A binder for this anti-sigma factor antagonist from Leptospira faces a chemically mixed site. Aliphatic and aromatic side chains from helix, strand and loop lie among acidic, basic and amide groups, so nonpolar surface must be covered without leaving buried polar groups unpaired. All structures and outcomes here come from computational prediction, and none has been measured experimentally.

Target sequence: MIENWDDYTVESGDFKMEVLQQRFVPLPESAVYFELSGEINLYNSQVMKENLEILISKGIHHLFLNFEQVSYIDSSGLGVCLGIHSRLVKQQGYIRIVSPSEKVRYVLELTKLKSLLQIFPTLEQAIAHT

Starting nanobody (VHH) sequence: QVQLVESGGGLVQPGGSLRLSCVASGFNSRYILLYLDGWFRQAPGKEREGLSRIRSGRDGKTSYSDSVKGRFTISRDNAKNTVYLQMNSLKPEDTAVYYCARLLFPLRGSDEYDYWGQGTQVTVSS

Numbering is sequential along each chain and follows no antibody scheme. In the starting model, binder Tyr31 in CDR1 lies against target Gln46, Val47 and Glu50, with a backbone hydrogen bond to Asn51. CDR3 gathers around target Ile54 and Lys58, the latter paired with binder Asp114, while CDR2 reaches target Asp7. Each design is compared with its parent, the best sequence up to that point. All changes are in the binder.

Design 1 changes isoleucine 32 to tyrosine and proline 106 to tyrosine, and it underperforms in silico. In the parent, CDR1 Ile32 rests on target Ile54, and CDR3 Pro106 only grazes target Ile2 and Trp5. The variant cannot be placed reliably on the target, so crowding by the added rings is only a conjecture.

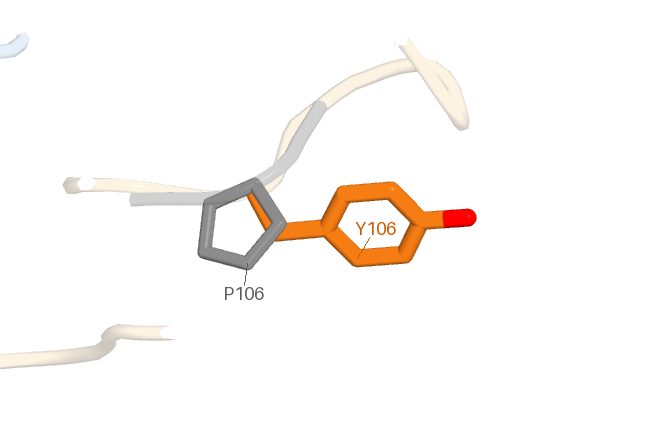
Proline 106 to tyrosine, with the old side chain gray and the new one orange; target residues, blue in close-ups, are too distant to appear here. In every panel, a dashed line is a polar contact in that particular model; the text goes by what most predictions agree on, which may be fewer bonds.

Design 2, tyrosine 31 to glutamate with proline 106 to arginine, is predicted to be deleterious. A carboxylate replaces the ring that covers target Gln46, Val47 and Glu50, and it might repel Glu50. No dependable binding mode emerges to test this, and the arginine may also contribute.

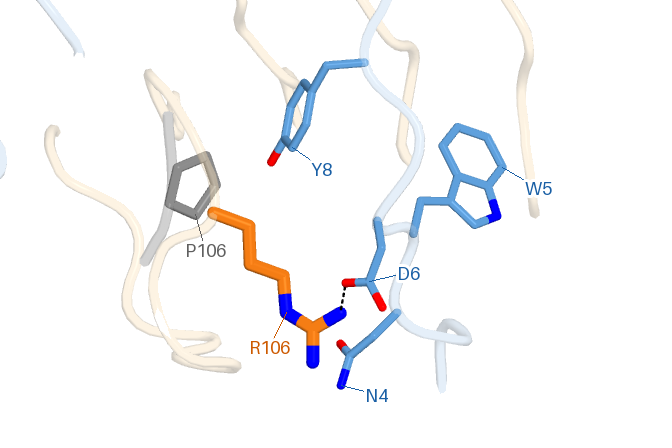
Proline 106 to arginine, with target Asn4, Trp5, Asp6 and Tyr8.

Changing isoleucine 32 to leucine and leucine 104 to methionine gives design 3, which underperforms in silico. Both original side chains, from CDR1 and CDR3 respectively, touch target Ile54, and Leu104 has a backbone hydrogen bond to target Lys58. The variant's position is uncertain although both replacements are nonpolar, suggesting that shape matters at one or both sites.

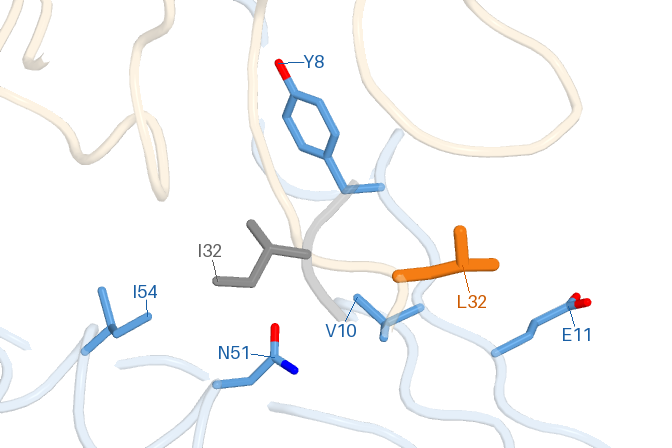
Isoleucine 32 to leucine, with target Tyr8, Val10, Glu11, Asn51 and Ile54.

In design 4, leucine 33 to proline and leucine 107 to asparagine are together predicted to be deleterious. The parent's Leu33 in CDR1 brushes target Val10, and its Leu107 in CDR3 leans on target Lys58. The new contacts are unresolved, but proline removes a backbone hydrogen-bond donor and asparagine gives up nonpolar surface, either of which could be costly.

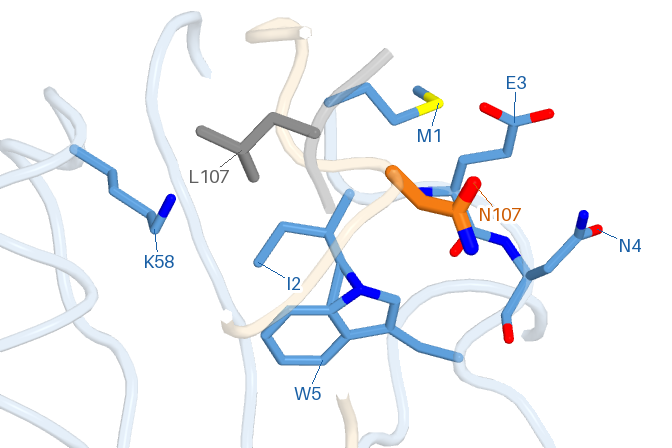
Leucine 107 to asparagine, overlaid on the parent's pose, with target Met1 through Trp5 and Lys58.

Design 5 combines arginine 30 to leucine with phenylalanine 105 to leucine and underperforms in silico. CDR1 Arg30 has no persistent partner, whereas CDR3 Phe105 contacts target Trp5, Asn51, Ile54, Leu55 and Lys58. Leucine may fill that space poorly, though the complex is too uncertain to show it and neither change is isolated.

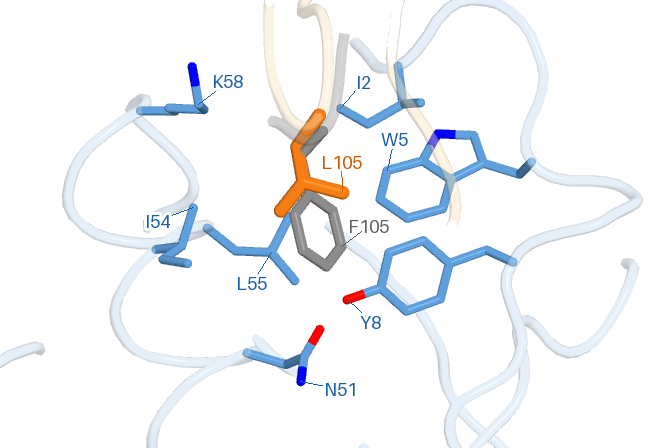
Phenylalanine 105 to leucine, with target residues including Trp5, Asn51, Ile54, Leu55 and Lys58.

Leucine 104 to asparagine and proline 106 to leucine, the changes in design 6, are predicted to be deleterious. No credible arrangement is obtained. Asparagine plausibly weakens the nonpolar contact of Leu104 with target Ile54, and losing the proline may loosen CDR3.

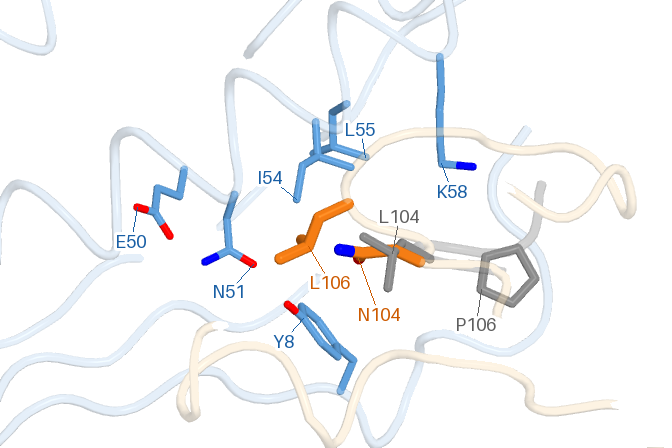
Leucine 104 to asparagine and proline 106 to leucine, overlaid on the parent's pose, with target residues including Asn51, Ile54 and Lys58.

Design 7 carries leucine 34 to glutamate and arginine 55 to threonine, and it underperforms in silico. In the parent, CDR1 Leu34 sits against target Tyr8 and CDR2 Arg55 forms a salt bridge with target Asp7. The variant has no reliable placement, but threonine cannot supply that ion pair, and added negative charge probably suits this acidic stretch poorly.

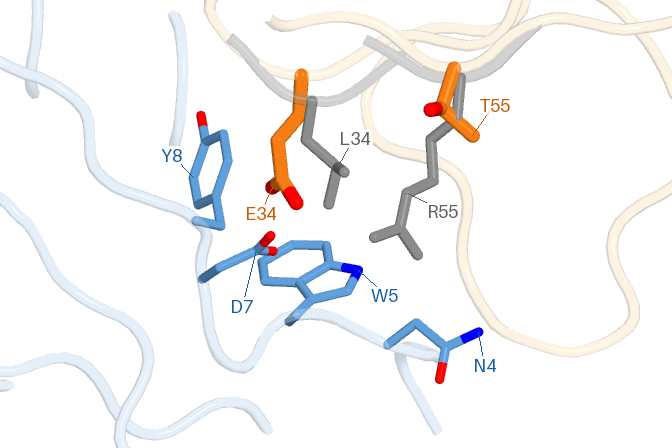
Leucine 34 to glutamate and arginine 55 to threonine, overlaid on the parent's pose, with target Asn4, Trp5, Asp7 and Tyr8.

With proline 106 to phenylalanine and arginine 108 to tyrosine, design 8 underperforms in silico. Pro106 scarcely reaches the target, its CDR3 neighbor Arg108 makes no lasting contact, and the variant's binding mode is undetermined. The contacts do not explain this result.

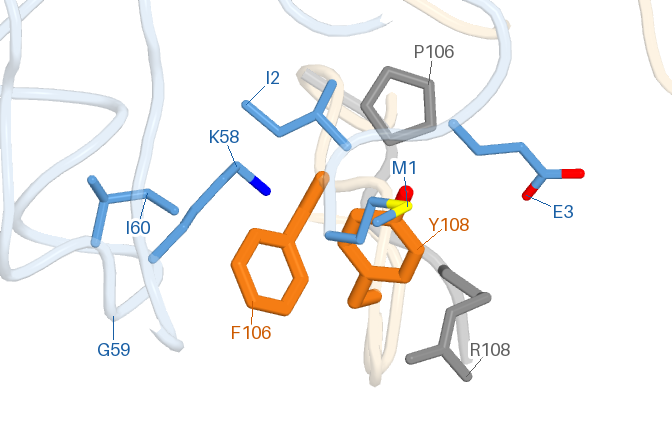
Proline 106 to phenylalanine and arginine 108 to tyrosine, overlaid on the parent's pose, with target Met1 through Glu3 and Lys58 through Ile60.

Design 9 has a single change, phenylalanine 105 to glutamate, which is predicted to be deleterious. The ring normally lies among target Trp5, Ile54 and Leu55. Although no trustworthy complex results, the likely cost is burying a charge there, which nearby target Lys58 apparently cannot offset.

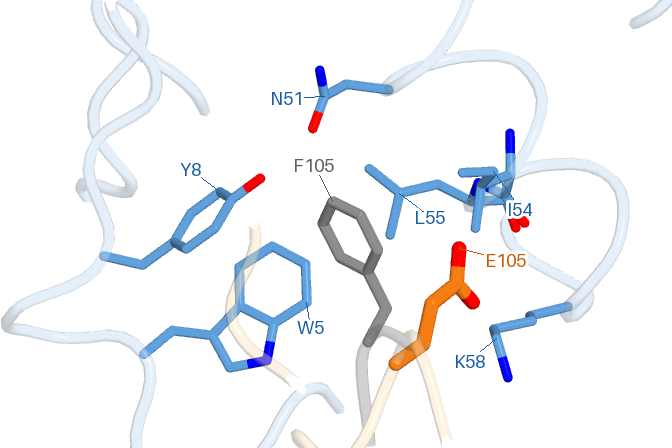
Phenylalanine 105 to glutamate, overlaid on the parent's pose, with target Trp5, Tyr8, Asn51, Ile54, Leu55 and Lys58.

Design 10 changes arginine 53 to tryptophan and phenylalanine 105 to methionine, and it outperforms its parent in silico. In CDR2, Arg53 has no stable partner, whereas Trp53 lies against target Met1 and Ile2, nonpolar residues that suit an indole. Met105 retains target Asn51, Ile54 and Leu55 but gives up Trp5 and Lys58. The nanobody also shifts, adding backbone hydrogen bonds from its Leu33 to target Asn51 and its Ser56 to target Tyr8, while its Leu34 reaches target Val10. Neither change can be credited alone, and both are carried forward.

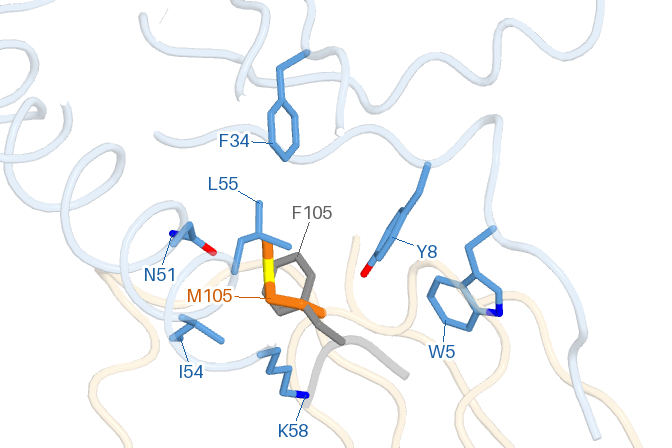
Phenylalanine 105 to methionine, with target Trp5, Tyr8, Phe34, Asn51, Ile54, Leu55 and Lys58.

In design 11, tryptophan 53 to arginine with leucine 107 to glycine is predicted to be strongly deleterious. In the shifted parent, Leu107 contacts target Val19, Val32 and Leu55, while Trp53 covers target Met1 and Ile2. Removing both hydrophobic side chains probably explains why no convincing complex forms, though their shares are unknown.

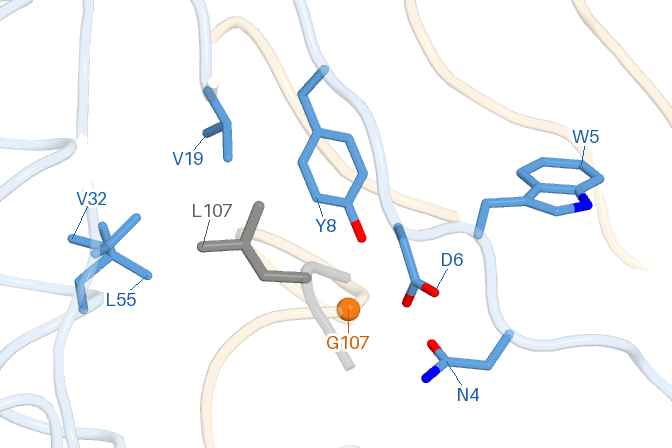
Leucine 107 to glycine, with target residues including Trp5, Tyr8, Val19, Val32 and Leu55.

Design 12 pairs leucine 34 to proline with tryptophan 53 to arginine and underperforms by a wide margin in silico. It cannot be positioned with confidence. Proline may distort CDR1 and forfeit the packing of Leu34 on target Tyr8 and Val10. Loss of the tryptophan is shared with design 11, which suggests, without isolating, a role for its contact with the target's N-terminus.

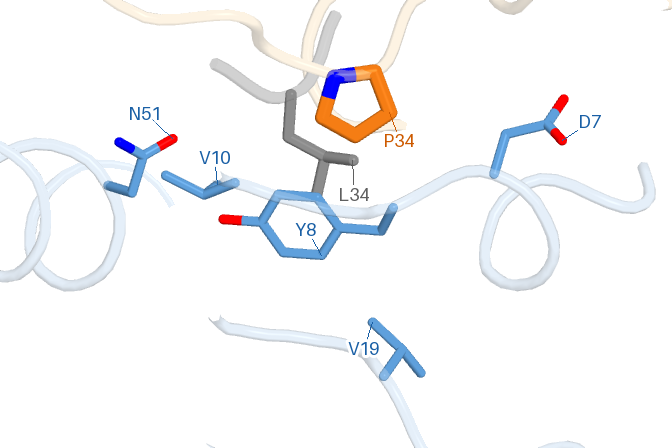
Leucine 34 to proline, with target Asp7, Tyr8, Val10, Val19 and Asn51.

Leucine 34 to phenylalanine and leucine 107 to isoleucine, in design 13, are predicted to be strongly beneficial. Binder Phe34 keeps target Tyr8 and Val10 and extends to target Met17, Val19, Phe34 and Asn51, with a backbone hydrogen bond to that asparagine. Ile107 retains target Val19 and Leu55 and exchanges target Val32 for Trp5, Tyr8 and Phe34. The two side chains appear to fill a shared hydrophobic hollow between strands and helix. Elsewhere, binder Leu33 meets target Glu11, binder Arg55 meets target Ile2, and binder Tyr35 gains a backbone hydrogen bond to target Tyr8. This design becomes the parent, with the gain belonging to the pair.

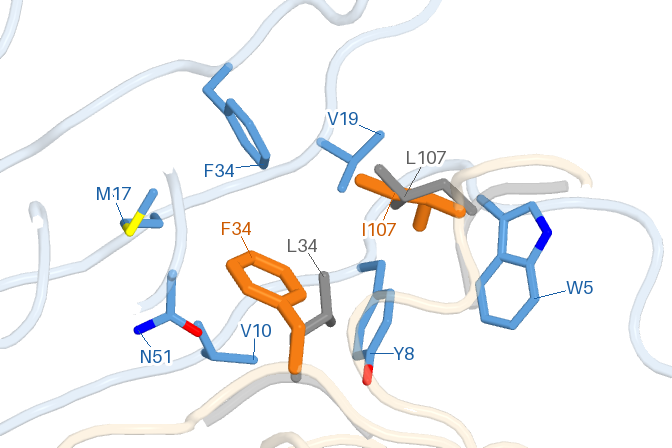
Leucine 34 to phenylalanine and leucine 107 to isoleucine, with target Trp5, Tyr8, Val10, Met17, Val19, Phe34 and Asn51.

Design 14, arginine 108 to isoleucine, outperforms its parent in silico. Arg108 by now touches target Ile60, and Ile108 contacts both Ile60 and Lys58. An aliphatic group plausibly suits that isoleucine and the lysine's hydrocarbon stem while avoiding like charges. Binder Leu33 adds target Ser12 and Asn51, and binder Arg55 hydrogen-bonds to the backbone of target Asp7. In exchange, binder Phe34 and Leu36 lose packing on target Asn51 and Trp5, respectively, and binder Lys61 loses a hydrogen bond to the backbone of target Asn4. The change is retained.

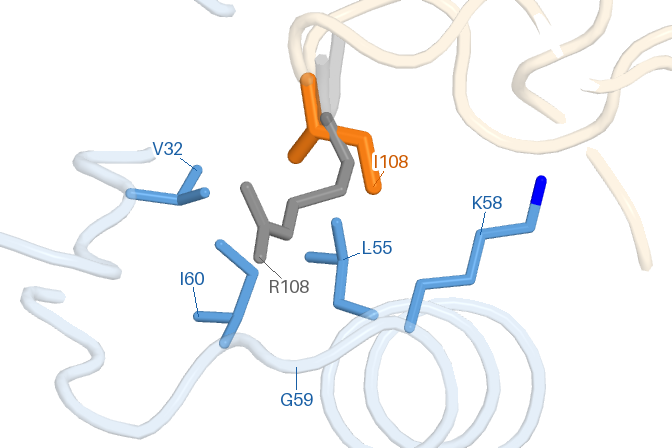
Arginine 108 to isoleucine, with target Val32, Leu55, Lys58, Gly59 and Ile60.

Design 15 introduces phenylalanine 34 to tyrosine and tryptophan 53 to phenylalanine, a combination predicted to be strongly deleterious. Tyr34 keeps only target Tyr8, losing the rest of the hollow and the backbone bond to target Asn51, perhaps because its hydroxyl is hard to bury. The smaller Phe53 no longer holds target Met1. Binder Ile107 gains target Trp5, but binder Leu33 leaves target Glu11 and Ser12, and the backbone bond from binder Tyr35 to target Tyr8 disappears. Either change could be responsible, and neither is kept.

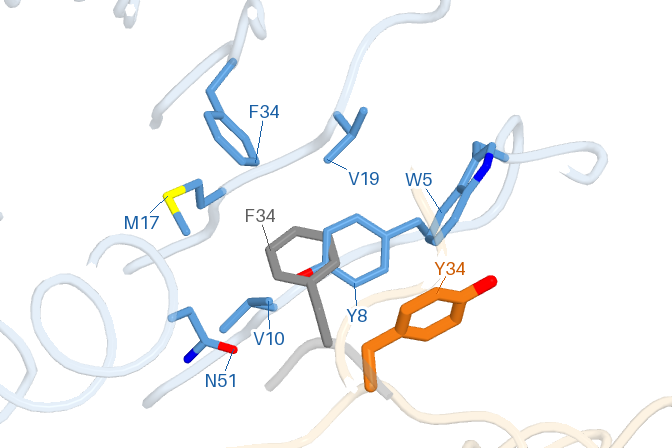
Phenylalanine 34 to tyrosine, with target Trp5, Tyr8, Val10, Met17, Val19, Phe34 and Asn51.

The best overall is design 14, which far outperforms the starting nanobody in silico and has a confidently predicted interface. It carries leucine 34 to phenylalanine, arginine 53 to tryptophan, phenylalanine 105 to methionine, leucine 107 to isoleucine and arginine 108 to isoleucine.

Final sequence: QVQLVESGGGLVQPGGSLRLSCVASGFNSRYILFYLDGWFRQAPGKEREGLSWIRSGRDGKTSYSDSVKGRFTISRDNAKNTVYLQMNSLKPEDTAVYYCARLLMPIIGSDEYDYWGQGTQVTVSS

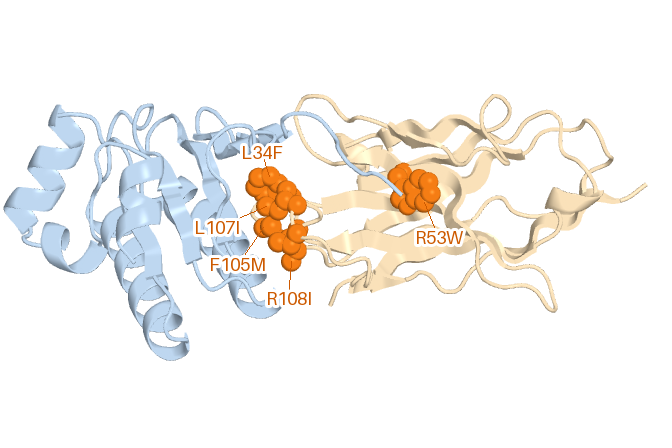
The final complex, with the target pale blue, the binder pale orange and side chains that differ from the start as orange spheres.

The predictions favor a binder that fills the nonpolar space between the target's strands and helix. Phenylalanine at binder position 34 and isoleucine at 107 share target Tyr8, Val19 and Phe34, while methionine at 105 covers target Ile54 and Leu55. At the edges, they favor tryptophan at 53 against target Met1 and isoleucine at 108 against target Lys58 and Ile60. Of these choices, only the last is supported by a single change.

Around this core, the favored model keeps binder Tyr31 along the helix and binder Ile32 and Leu104 on target Ile54. Backbone hydrogen bonds link binder positions 31, 33 and 34 to target Asn51, and positions 35 and 56 to target Tyr8. Binder Arg58, Lys61 and Asp114 form salt bridges with target Glu11, Asp6 and Lys58, respectively. The predictions disfavor glutamate at binder position 105. On the weaker evidence of paired changes, they also argue against proline at 33 or 34, glutamate or tyrosine at 34, glycine or asparagine at 107, and replacing Trp53 or Pro106.